Designing a nanobody against a pyrrolidone-carboxylate peptidase

The site on this Rhodobiaceae bacterium pyrrolidone-carboxylate peptidase poses a problem of mixed chemistry. Greasy helix faces lie beside a strand bearing both aliphatic and acidic side chains, so a binder must cover hydrocarbon without stranding polar groups. Every structure and outcome here is a computer prediction, not a measurement.

Target: MAARPRLLVTGFGAFPGAPENPTESLVNDSRMAKVARLKGVDLVAEVLPVEYALLDVWTQALDALRPHAILHFGLAASAGTIRVETKAHNNAAPYRADAGGMLPARRLHPHGRAVLRANVPVDGLMQAIRATGLFVRRSHDAGDYLCNAILYSSLAWCATRPGAMAGFIHVPRQSAEDLRPAFEASIGALLTRLASPRTAPSPG

Starting nanobody: QVQLVESGGALVQPGGSLRLSCAASGFTLPIISVRWYRQAPGKEREWVAGMNFIIGSKSYEDSVKGRFTISRDDARNTVYLQMNSLKPEDTAVYYCNVLSDDDYWGQGTQVTVSS

The predicted pose of the binder on its target:
């Protein structure tokens, strides 16, 4: 019995300055699990706490989940458009407390690279979101808070797992229902990518 | 052999409370998360609440936030859904889902909220 590829989709809960996070509602009611199963993909959806303590257990969570792709969603409260992130930085703002009041170290990984690049199909995600009529752009700065931190950690995990990919989509402050077409379209694009019987490169 | 047994479903008046149980046994690989789903007559099954065992996070569907609480008893390998302030629209069959190496489903337990 062949194991299904797994897509992990995450959103975030509330944090200081954002008592309502649309990514929480979207992830809790993703409406994509049946579509994923029909394409032979196992969709796992989780809402993450906005807490740096998450990073202490994130590698263990990913080792247990064994996702083939990870797509994070997070709120960028001051953004005007949906943003597909192209990279994460090995840093966090040491003066900015998480939702639990804890402060991070400035470097997320003391010996890690300064920058890790998203390895999801960014152009495909951009195209899928644009097709819904919503505005989207690339972003090269995921910030210096939990969104950047989790993307960096997921990419670092992917570097030790051939074929695994991770990316991050920031959403602006809009209702979950206004954002839903982009949320579902981006998941659908990754489902199609994972469902292809020729996703592994041929030897030679 | 993996087994999931839900219990605790009953007929209750609006404003009442119930506690559902999901007893898990036979798992040889780590349980990653436990989720509760419900299915009302003529509707698709919908997610209600979830608990990730590794992260320690809990999450709830918007309509049940503040009324439902997911918890676990590690000693009995059991997950609970405490349901307070029940409404007629909470009437459904409630299913436990366990994510480990695969998804595992229980048989369901009927909750009926009626005056």
């Amino acid at each position: 019995m062949a194991a299904r590829p797994r897509l992990l989709v995450t959103g975030f809960g509330a944090f200081p300055g954002a008592p309502e996070n649309p990514t929480e509602s979207l992830v809790n009611d993703s409406r994509m699990a049946k579509v994923a199963r029909l394409k032979g993909v196992d969709l796992v959806a989780e809402v993450l706490p906005v807490e740096y303590a998450l990073l202490d257990v994130w590698t263990q969570a990913l080792d247990a989940l064994r996702p083939h792709a990870i797509l994070h969603f997070g709120l960028a409260a001051s953004a005007g458009t949906i943003r597909v992130e192209t990279k994460a930085h090995n840093n966090a703002a040491p003066y900015r407390a998480d939702a639990g009041g804890m402060l991070p170290a400035r470097r997320l990984h003391p010996h890690g690279r300064a920058v890790l690049r998203a390895n999801v199909p960014v152009d495909g995600l951009m195209q899928a979101i644009r097709a819904t009529g919503l505005f989207v752009r690339r972003s090269h700065d995921a910030g210096d808070y939990l969104c950047n931190a989790i993307l960096y950690s997921s990419l670092a995990w992917c570097a030790t797992r051939p074929g695994a990919m991770a990316g991050f989509i920031h959403v602006p402050r809009q209702s979950a229902e206004d954002l839903r077409p982009a949320f579902e379209a981006s998941i659908g694009a990754l489902l199609t990518r994972l469902a292809s019987p020729r996703t592994a490169p041929s030897p030679g | 052999q993996v087994q999931l047994v839900e219990s605790g479903g009953a007929l209750v008046q609006p404003g009442g409370s119930l506690r559902l149980s999901c007893a898990a046994s036979g798992f040889t690989l780590p349980i990653i998360s436990v989720r509760w789903y419900r299915q009302a007559p003529g509707k698709e099954r919908e997610w209600v609440a979830g608990m990730n065992f590794i992260i320690g996070s809990k999450s709830y569907e918007d309509s049940v936030k503040g009324r439902f609480t997911i918890s676990r008893d590690d000693a009995r390998n059991t997950v609970y859904l405490q349901m307070n302030s029940l409404k007629p629209e909470d009437t459904a069959v409630y299913y436990c889902n366990v994510l480990s190496d695969d998804d595992y489903w229980g048989q369901g337990t009927q909750v009926t909220v009626s005056s």

Numbering is sequential along each chain, with no antibody scheme. Initially, the binder's CDR2 residues Ile54 and Ile55 rest on the target's helical surface, Asn52 hydrogen-bonds to target Glu46, and binder Ile32 and Leu99 meet target Leu65. Each variant is made from, and compared with, the best design so far, the incumbent.

1. With p.Asp102Glu/p.Asp103Glu, predicted binding is improved. In CDR3, Asp103 sits near the target's Asp42, whereas Glu103 has no lasting partner. Position 102 goes from no stable contact to grazing target Met1. The longer side chain may let the charge escape repulsion, though neither edit is isolated. Both are carried forward.

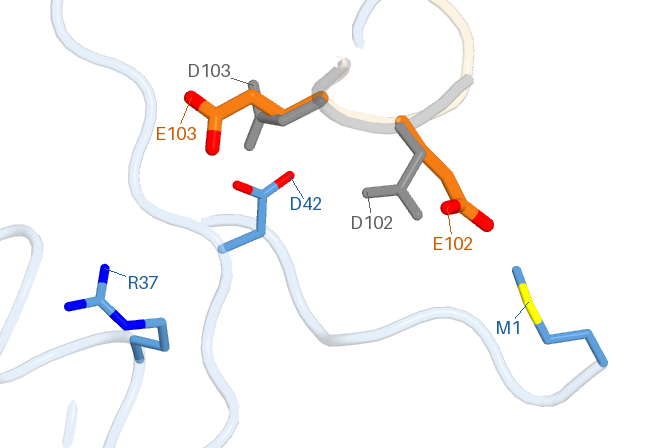
The p.Asp102Glu/p.Asp103Glu edits near target Met1, Arg37 and Asp42, with old side chains gray, new ones orange and target residues blue. Dashes in these pictures mark polar contacts in a single prediction; the description keeps to bonds found in a majority of the models.

2. The p.Ile55Ser/p.Ser100Asp variant is a far poorer predicted binder. Ile55 lies against target Pro49, Leu54 and Trp58, while CDR3 Ser100 only brushes target Arg6. The variant cannot be placed reliably. Putting a small hydroxyl on that greasy patch is a plausible cause, but Asp100 may contribute.

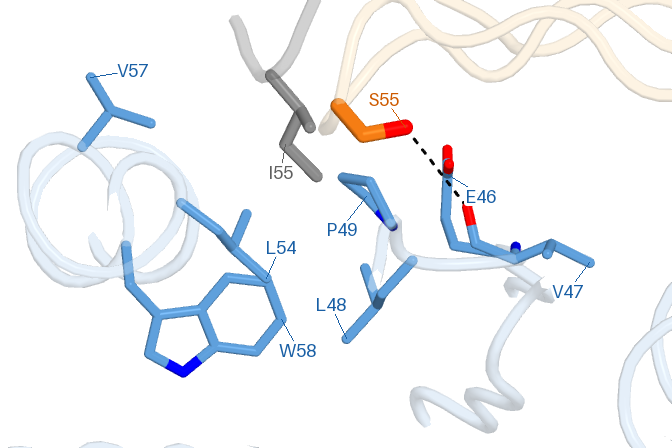
The p.Ile55Ser edit with target Pro49, Leu54 and Trp58.

3. Computed binding goes down with p.Ile54Trp/p.Leu99Val. Ile54 contacts target Gln60 and Ala61; tryptophan keeps only Ala61. In CDR3, the shorter Val99 scarcely reaches target Val44, which leucine covers. The binder moves, and its Ile55 leaves target Trp58. Either excess bulk or lost reach could be responsible.

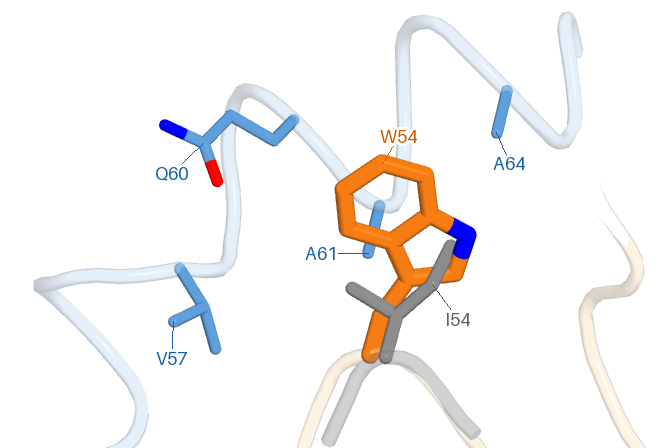
The p.Ile54Trp edit with target Val57, Gln60, Ala61 and Ala64.

4. On its own, p.Ile55Leu sharply reduces predicted binding. Isoleucine's fit against target Pro49, Leu54 and Trp58 gives way to no dependable binding mode. Since the two residues are isomers, hydrophobicity is not enough. Branching at the beta carbon may matter, for the fit or for the loop's conformation.

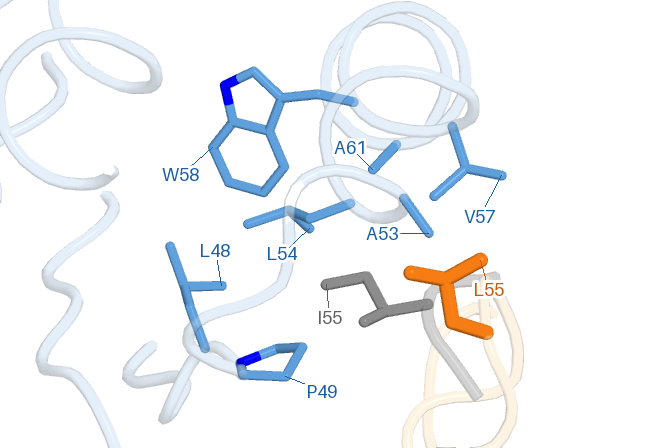
The p.Ile55Leu variant laid onto the earlier design's pose, with target Pro49, Leu54 and Trp58.

5. The pair p.Ile54Leu/p.Leu99Phe comes out far behind in the prediction. The incumbent sets Ile54 on target Gln60 and Ala61, and Leu99 on target Val44; the variant has no trustworthy placement. Both edits keep hydrophobicity while changing shape, which suggests that at least one position is sterically demanding.

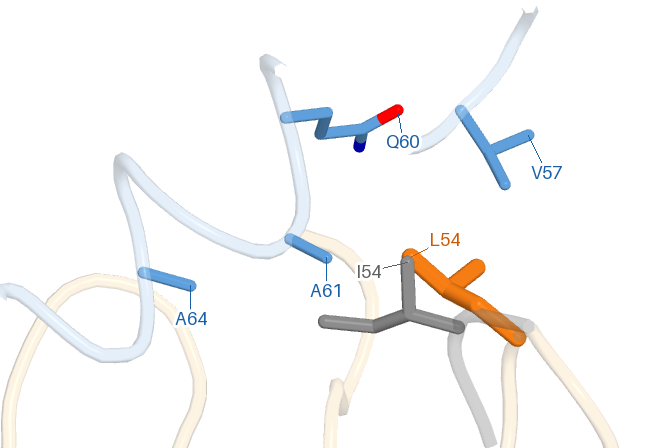
The p.Ile54Leu edit with target Gln60, Ala61 and Ala64.

6. For p.Ile55Val/p.Ser59Asn, predicted binding is reduced. Val55 keeps target Pro49 but trades Leu54 and Trp58 for Glu51, while Asn59 in CDR2 turns serine's glancing contact with target Asn28 into a hydrogen bond. As the binder shifts, its Ser33 and Arg35 gain hydrogen bonds to the target strand, but its Ile54 leaves target Gln60 and Ala61. The polar gains apparently fail to repay the lost packing.

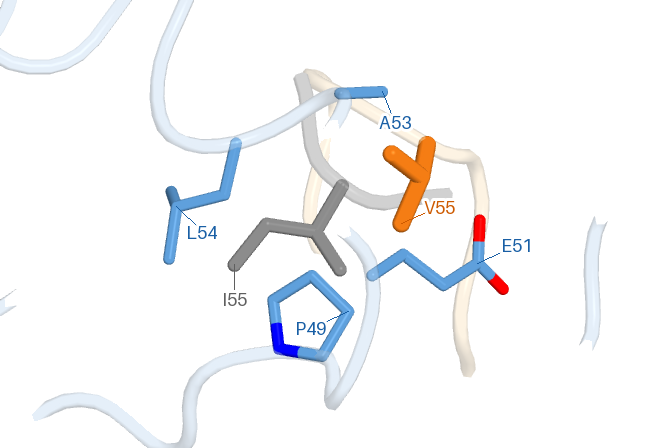
The p.Ile55Val edit with target Pro49, Glu51 and Leu54, the old binder laid onto the new pose.

7. The single edit p.Asn52Phe gives a better predicted binder. Phenylalanine surrenders asparagine's hydrogen bond to target Glu46 but lies across both Glu46 and Leu48. The binder resettles: its Ser33 now hydrogen-bonds to Glu46, and its Arg35 to target Asn28 and the Ala45 backbone. Some contacts with target Trp58, Gln60 and Ala64 lapse. The ring probably pays by burying hydrocarbon while CDR1 satisfies the carboxylate. This becomes the incumbent.

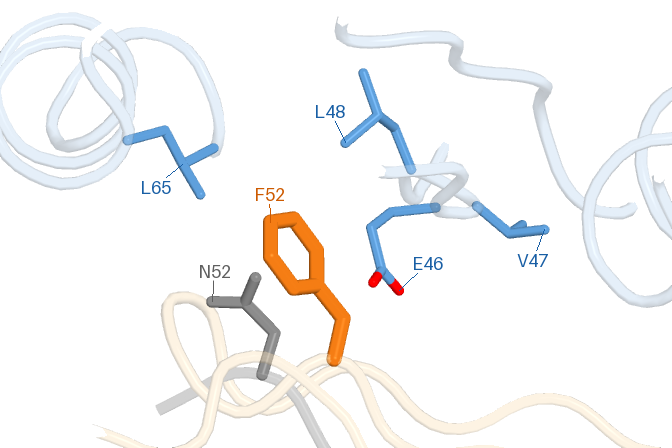
The p.Asn52Phe edit with target Glu46, Val47, Leu48 and Leu65.

8. With p.Ile55Val alone, predicted binding is essentially unchanged. Valine holds target Pro49 and Leu54 and exchanges Val57 for Trp58, while binder Ser59 picks up target Val47. This tolerance fits the idea that beta branching matters more than isoleucine's extra carbon. The incumbent keeps Ile55.

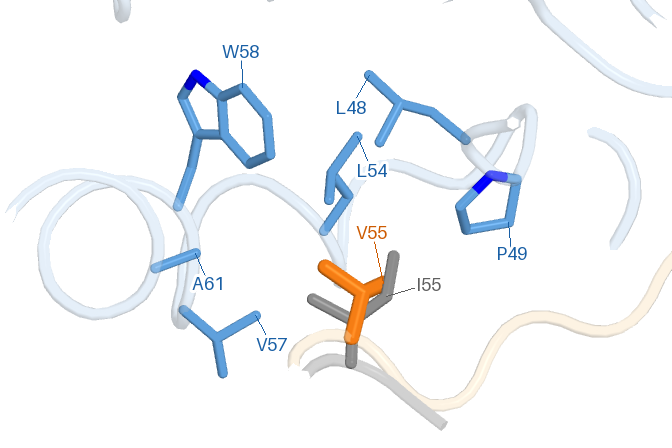
The p.Ile55Val edit with target Pro49, Leu54, Val57 and Trp58.

9. Computed binding goes down steeply with p.Ile55Phe/p.Glu103Asp. Phe55 retains target Pro49 and Leu54 but touches Ala53 instead of Val57. Position 103 leaves a faint contact with target Arg37 and again sits near Asp42. The binder shifts, breaking hydrogen bonds from its Arg35 to target Asn28 and from its Ser57 to the target's Val47 backbone. Ring bulk and charge repulsion are both suspects.

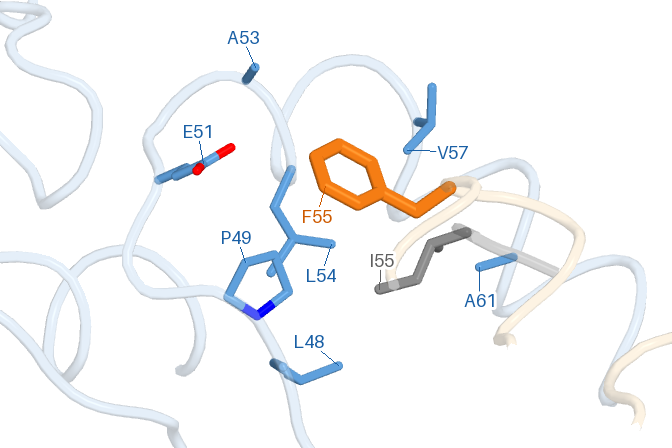
The p.Ile55Phe edit with target Pro49, Ala53, Leu54 and Val57.

10. The p.Ser59Asn variant comes out about level in the prediction. Serine contacts target Glu24 and hydrogen-bonds to Asn28; asparagine merely skims Glu24 and Val47. In the shifted complex, binder Phe52 gains target Pro49 and Leu54, while binder Ile54 loses target Ala61 and Leu65. The changes seem to cancel, and Ser59 stays.

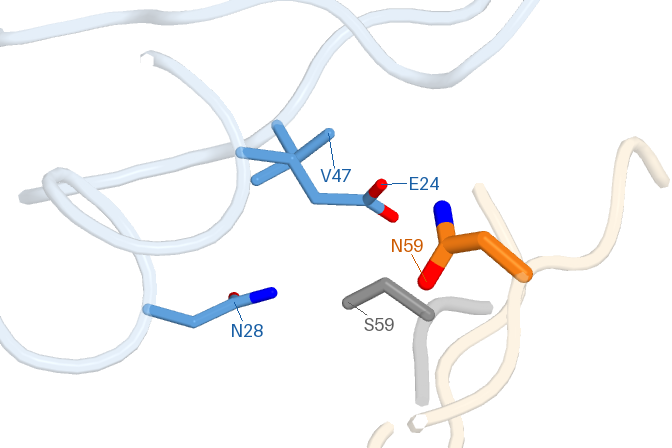
The p.Ser59Asn edit with target Glu24, Asn28 and Val47.

11. Predicted binding is greatly reduced by p.Ile32Ser/p.Ile54Phe. In CDR1, Ile32 spans target Val44 and Leu65, but serine reaches only Leu65. Phe54 keeps target Ala61 and swaps Leu65 for Gln60 and Ala64. The binder moves, and its Arg35 loses its hydrogen bonds to target Asn28 and Ala45. Thinner hydrophobic cover, a ring that displaces the binder, or both could explain this.

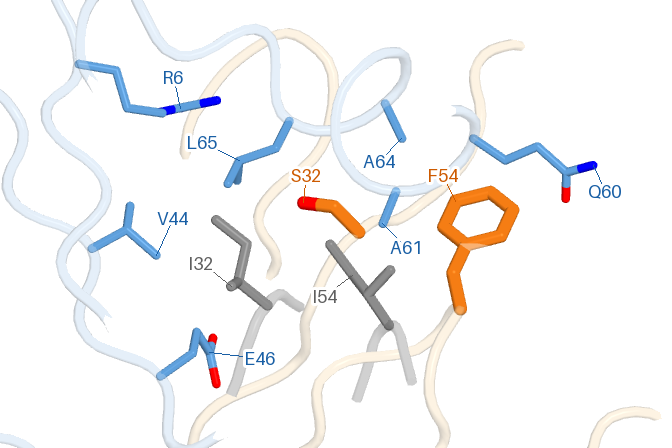
The p.Ile32Ser/p.Ile54Phe edits with target Val44, Gln60, Ala61, Ala64 and Leu65.

12. Combining p.Phe52Ser/p.Ile54Tyr yields a much poorer predicted binder. Phe52 covers target Glu46 and Leu48, and Ile54 covers Ala61 and Leu65; with both replaced, no convincing complex emerges. Serine removes a ring that helped earlier, and tyrosine adds bulk against the helix, but their shares cannot be separated.

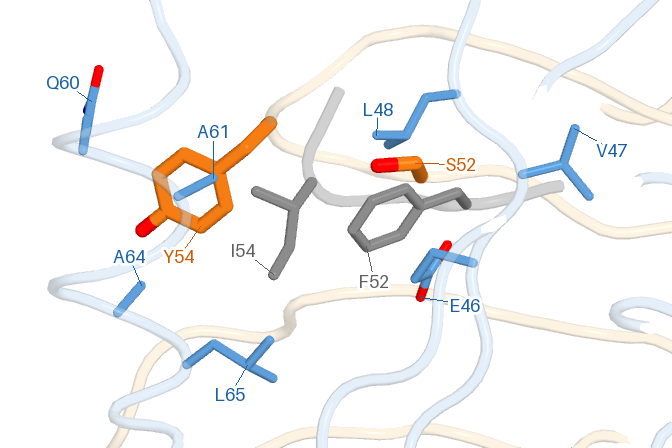
The p.Phe52Ser/p.Ile54Tyr edits with target Glu46, Leu48, Ala61 and Leu65.

13. The p.Val34Ala/p.Ile55Val variant comes out ahead in the prediction. Val55 again trades target Val57 for Trp58, while CDR1 position 34 has no persistent target contact before or after. Binder Asp101 gains a backbone hydrogen bond to target Arg6, although other contacts go, including the salt bridge from binder Lys65 to target Glu24. Since valine alone was neutral, Ala34 or the combination seems responsible, for reasons the contacts leave unclear. Both edits enter the incumbent.

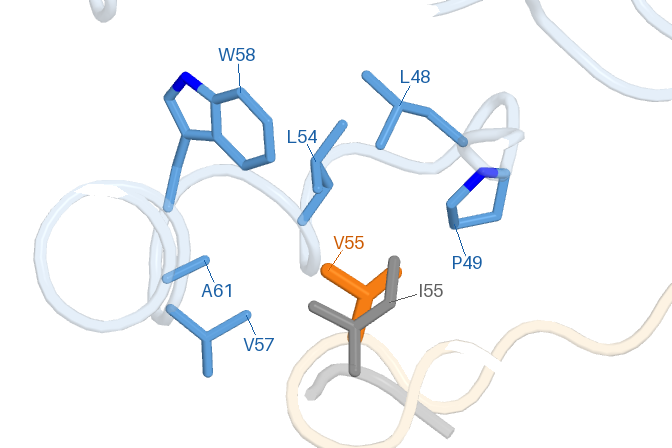
The p.Ile55Val edit with target Leu48, Pro49, Leu54, Val57 and Trp58.

14. With p.Arg35Met/p.Leu99Ile, computed binding goes down heavily. Arg35 forms a salt bridge with target Glu46 and a hydrogen bond to the Ala45 backbone; methionine can supply neither and loses contact. Ile99 only grazes target Arg6 and Val44, where leucine sits firmly on Val44. Binder Ser59 and Asp101 also lose their hydrogen bonds. The missing guanidinium is a likely cause, though it is not tested alone.

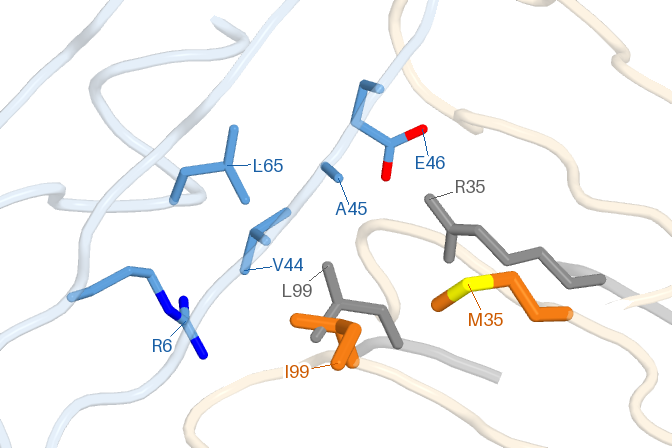
The p.Arg35Met/p.Leu99Ile edits with target Arg6, Val44, Ala45 and Glu46.

15. The p.Ser33Trp/p.Val55Pro variant is a poorer predicted binder. Trp33 replaces serine's hydrogen bond to target Glu46 with packing against Glu46 and Leu65. Pro55 keeps target Pro49 but leaves Leu54 and Trp58 for Glu51. The binder shifts, making new CDR1 contacts with target Val57 and Gln60, while its Phe52 and Ile54 lose target Trp58 and Ala61, respectively. The added contacts apparently cannot compensate, and the incumbent stands.

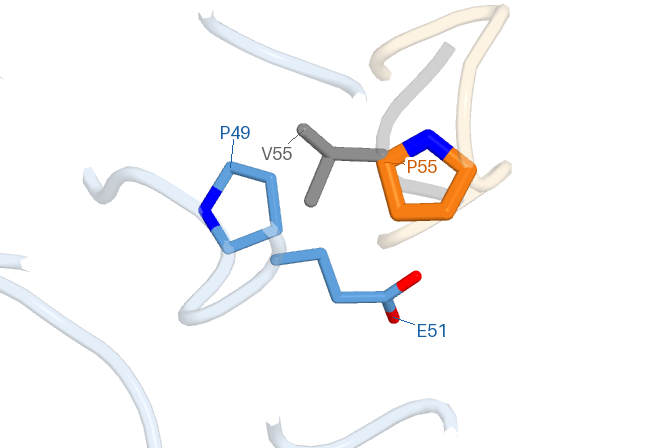
The p.Val55Pro edit with target Pro49 and Glu51, the old binder laid onto the new pose.

The best design is variant 13, carrying p.Val34Ala/p.Asn52Phe/p.Ile55Val/p.Asp102Glu/p.Asp103Glu. It is a far better predicted binder than the start, and its interface is modelled with confidence.

Final nanobody: QVQLVESGGALVQPGGSLRLSCAASGFTLPIISARWYRQAPGKEREWVAGMFFIVGSKSYEDSVKGRFTISRDDARNTVYLQMNSLKPEDTAVYYCNVLSDEEYWGQGTQVTVSS

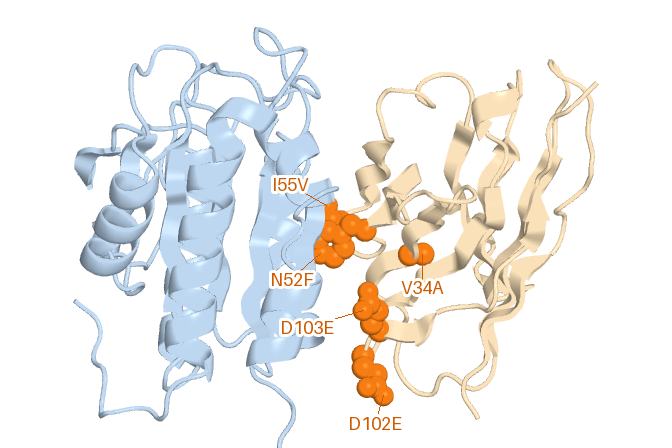
The whole final complex, with the target pale blue, the binder pale orange and side chains that differ from the start as orange spheres.

The predictions favor closely fitted hydrophobic side chains beside a polar grip on the target strand. Binder position 52 does well with phenylalanine over target Glu46, Leu48 and Trp58, the only gain traced to a single edit. Position 55 suits beta-branched valine or isoleucine against target Pro49, Leu54 and Trp58. Binder Ile54 covers target Val57 and Ala61, Ile32 covers Ala64 and Leu65, and Leu99 reaches Val44. On the polar side, binder Ser33 and Arg35 satisfy target Glu46, while Arg35 and Ser57 engage the strand's backbone. Position 59 accepts serine or asparagine, and the favored background includes Ala34, Glu102 and Glu103.

The clearest thing to avoid is leucine at binder position 55. On the weaker evidence of paired edits, the predictions also disfavor serine, proline or phenylalanine there, aromatics or leucine at 54, serine at 32 or 52, tryptophan at 33, replacing Arg35 or Leu99, and an aspartate at 103 close to the target's Asp42.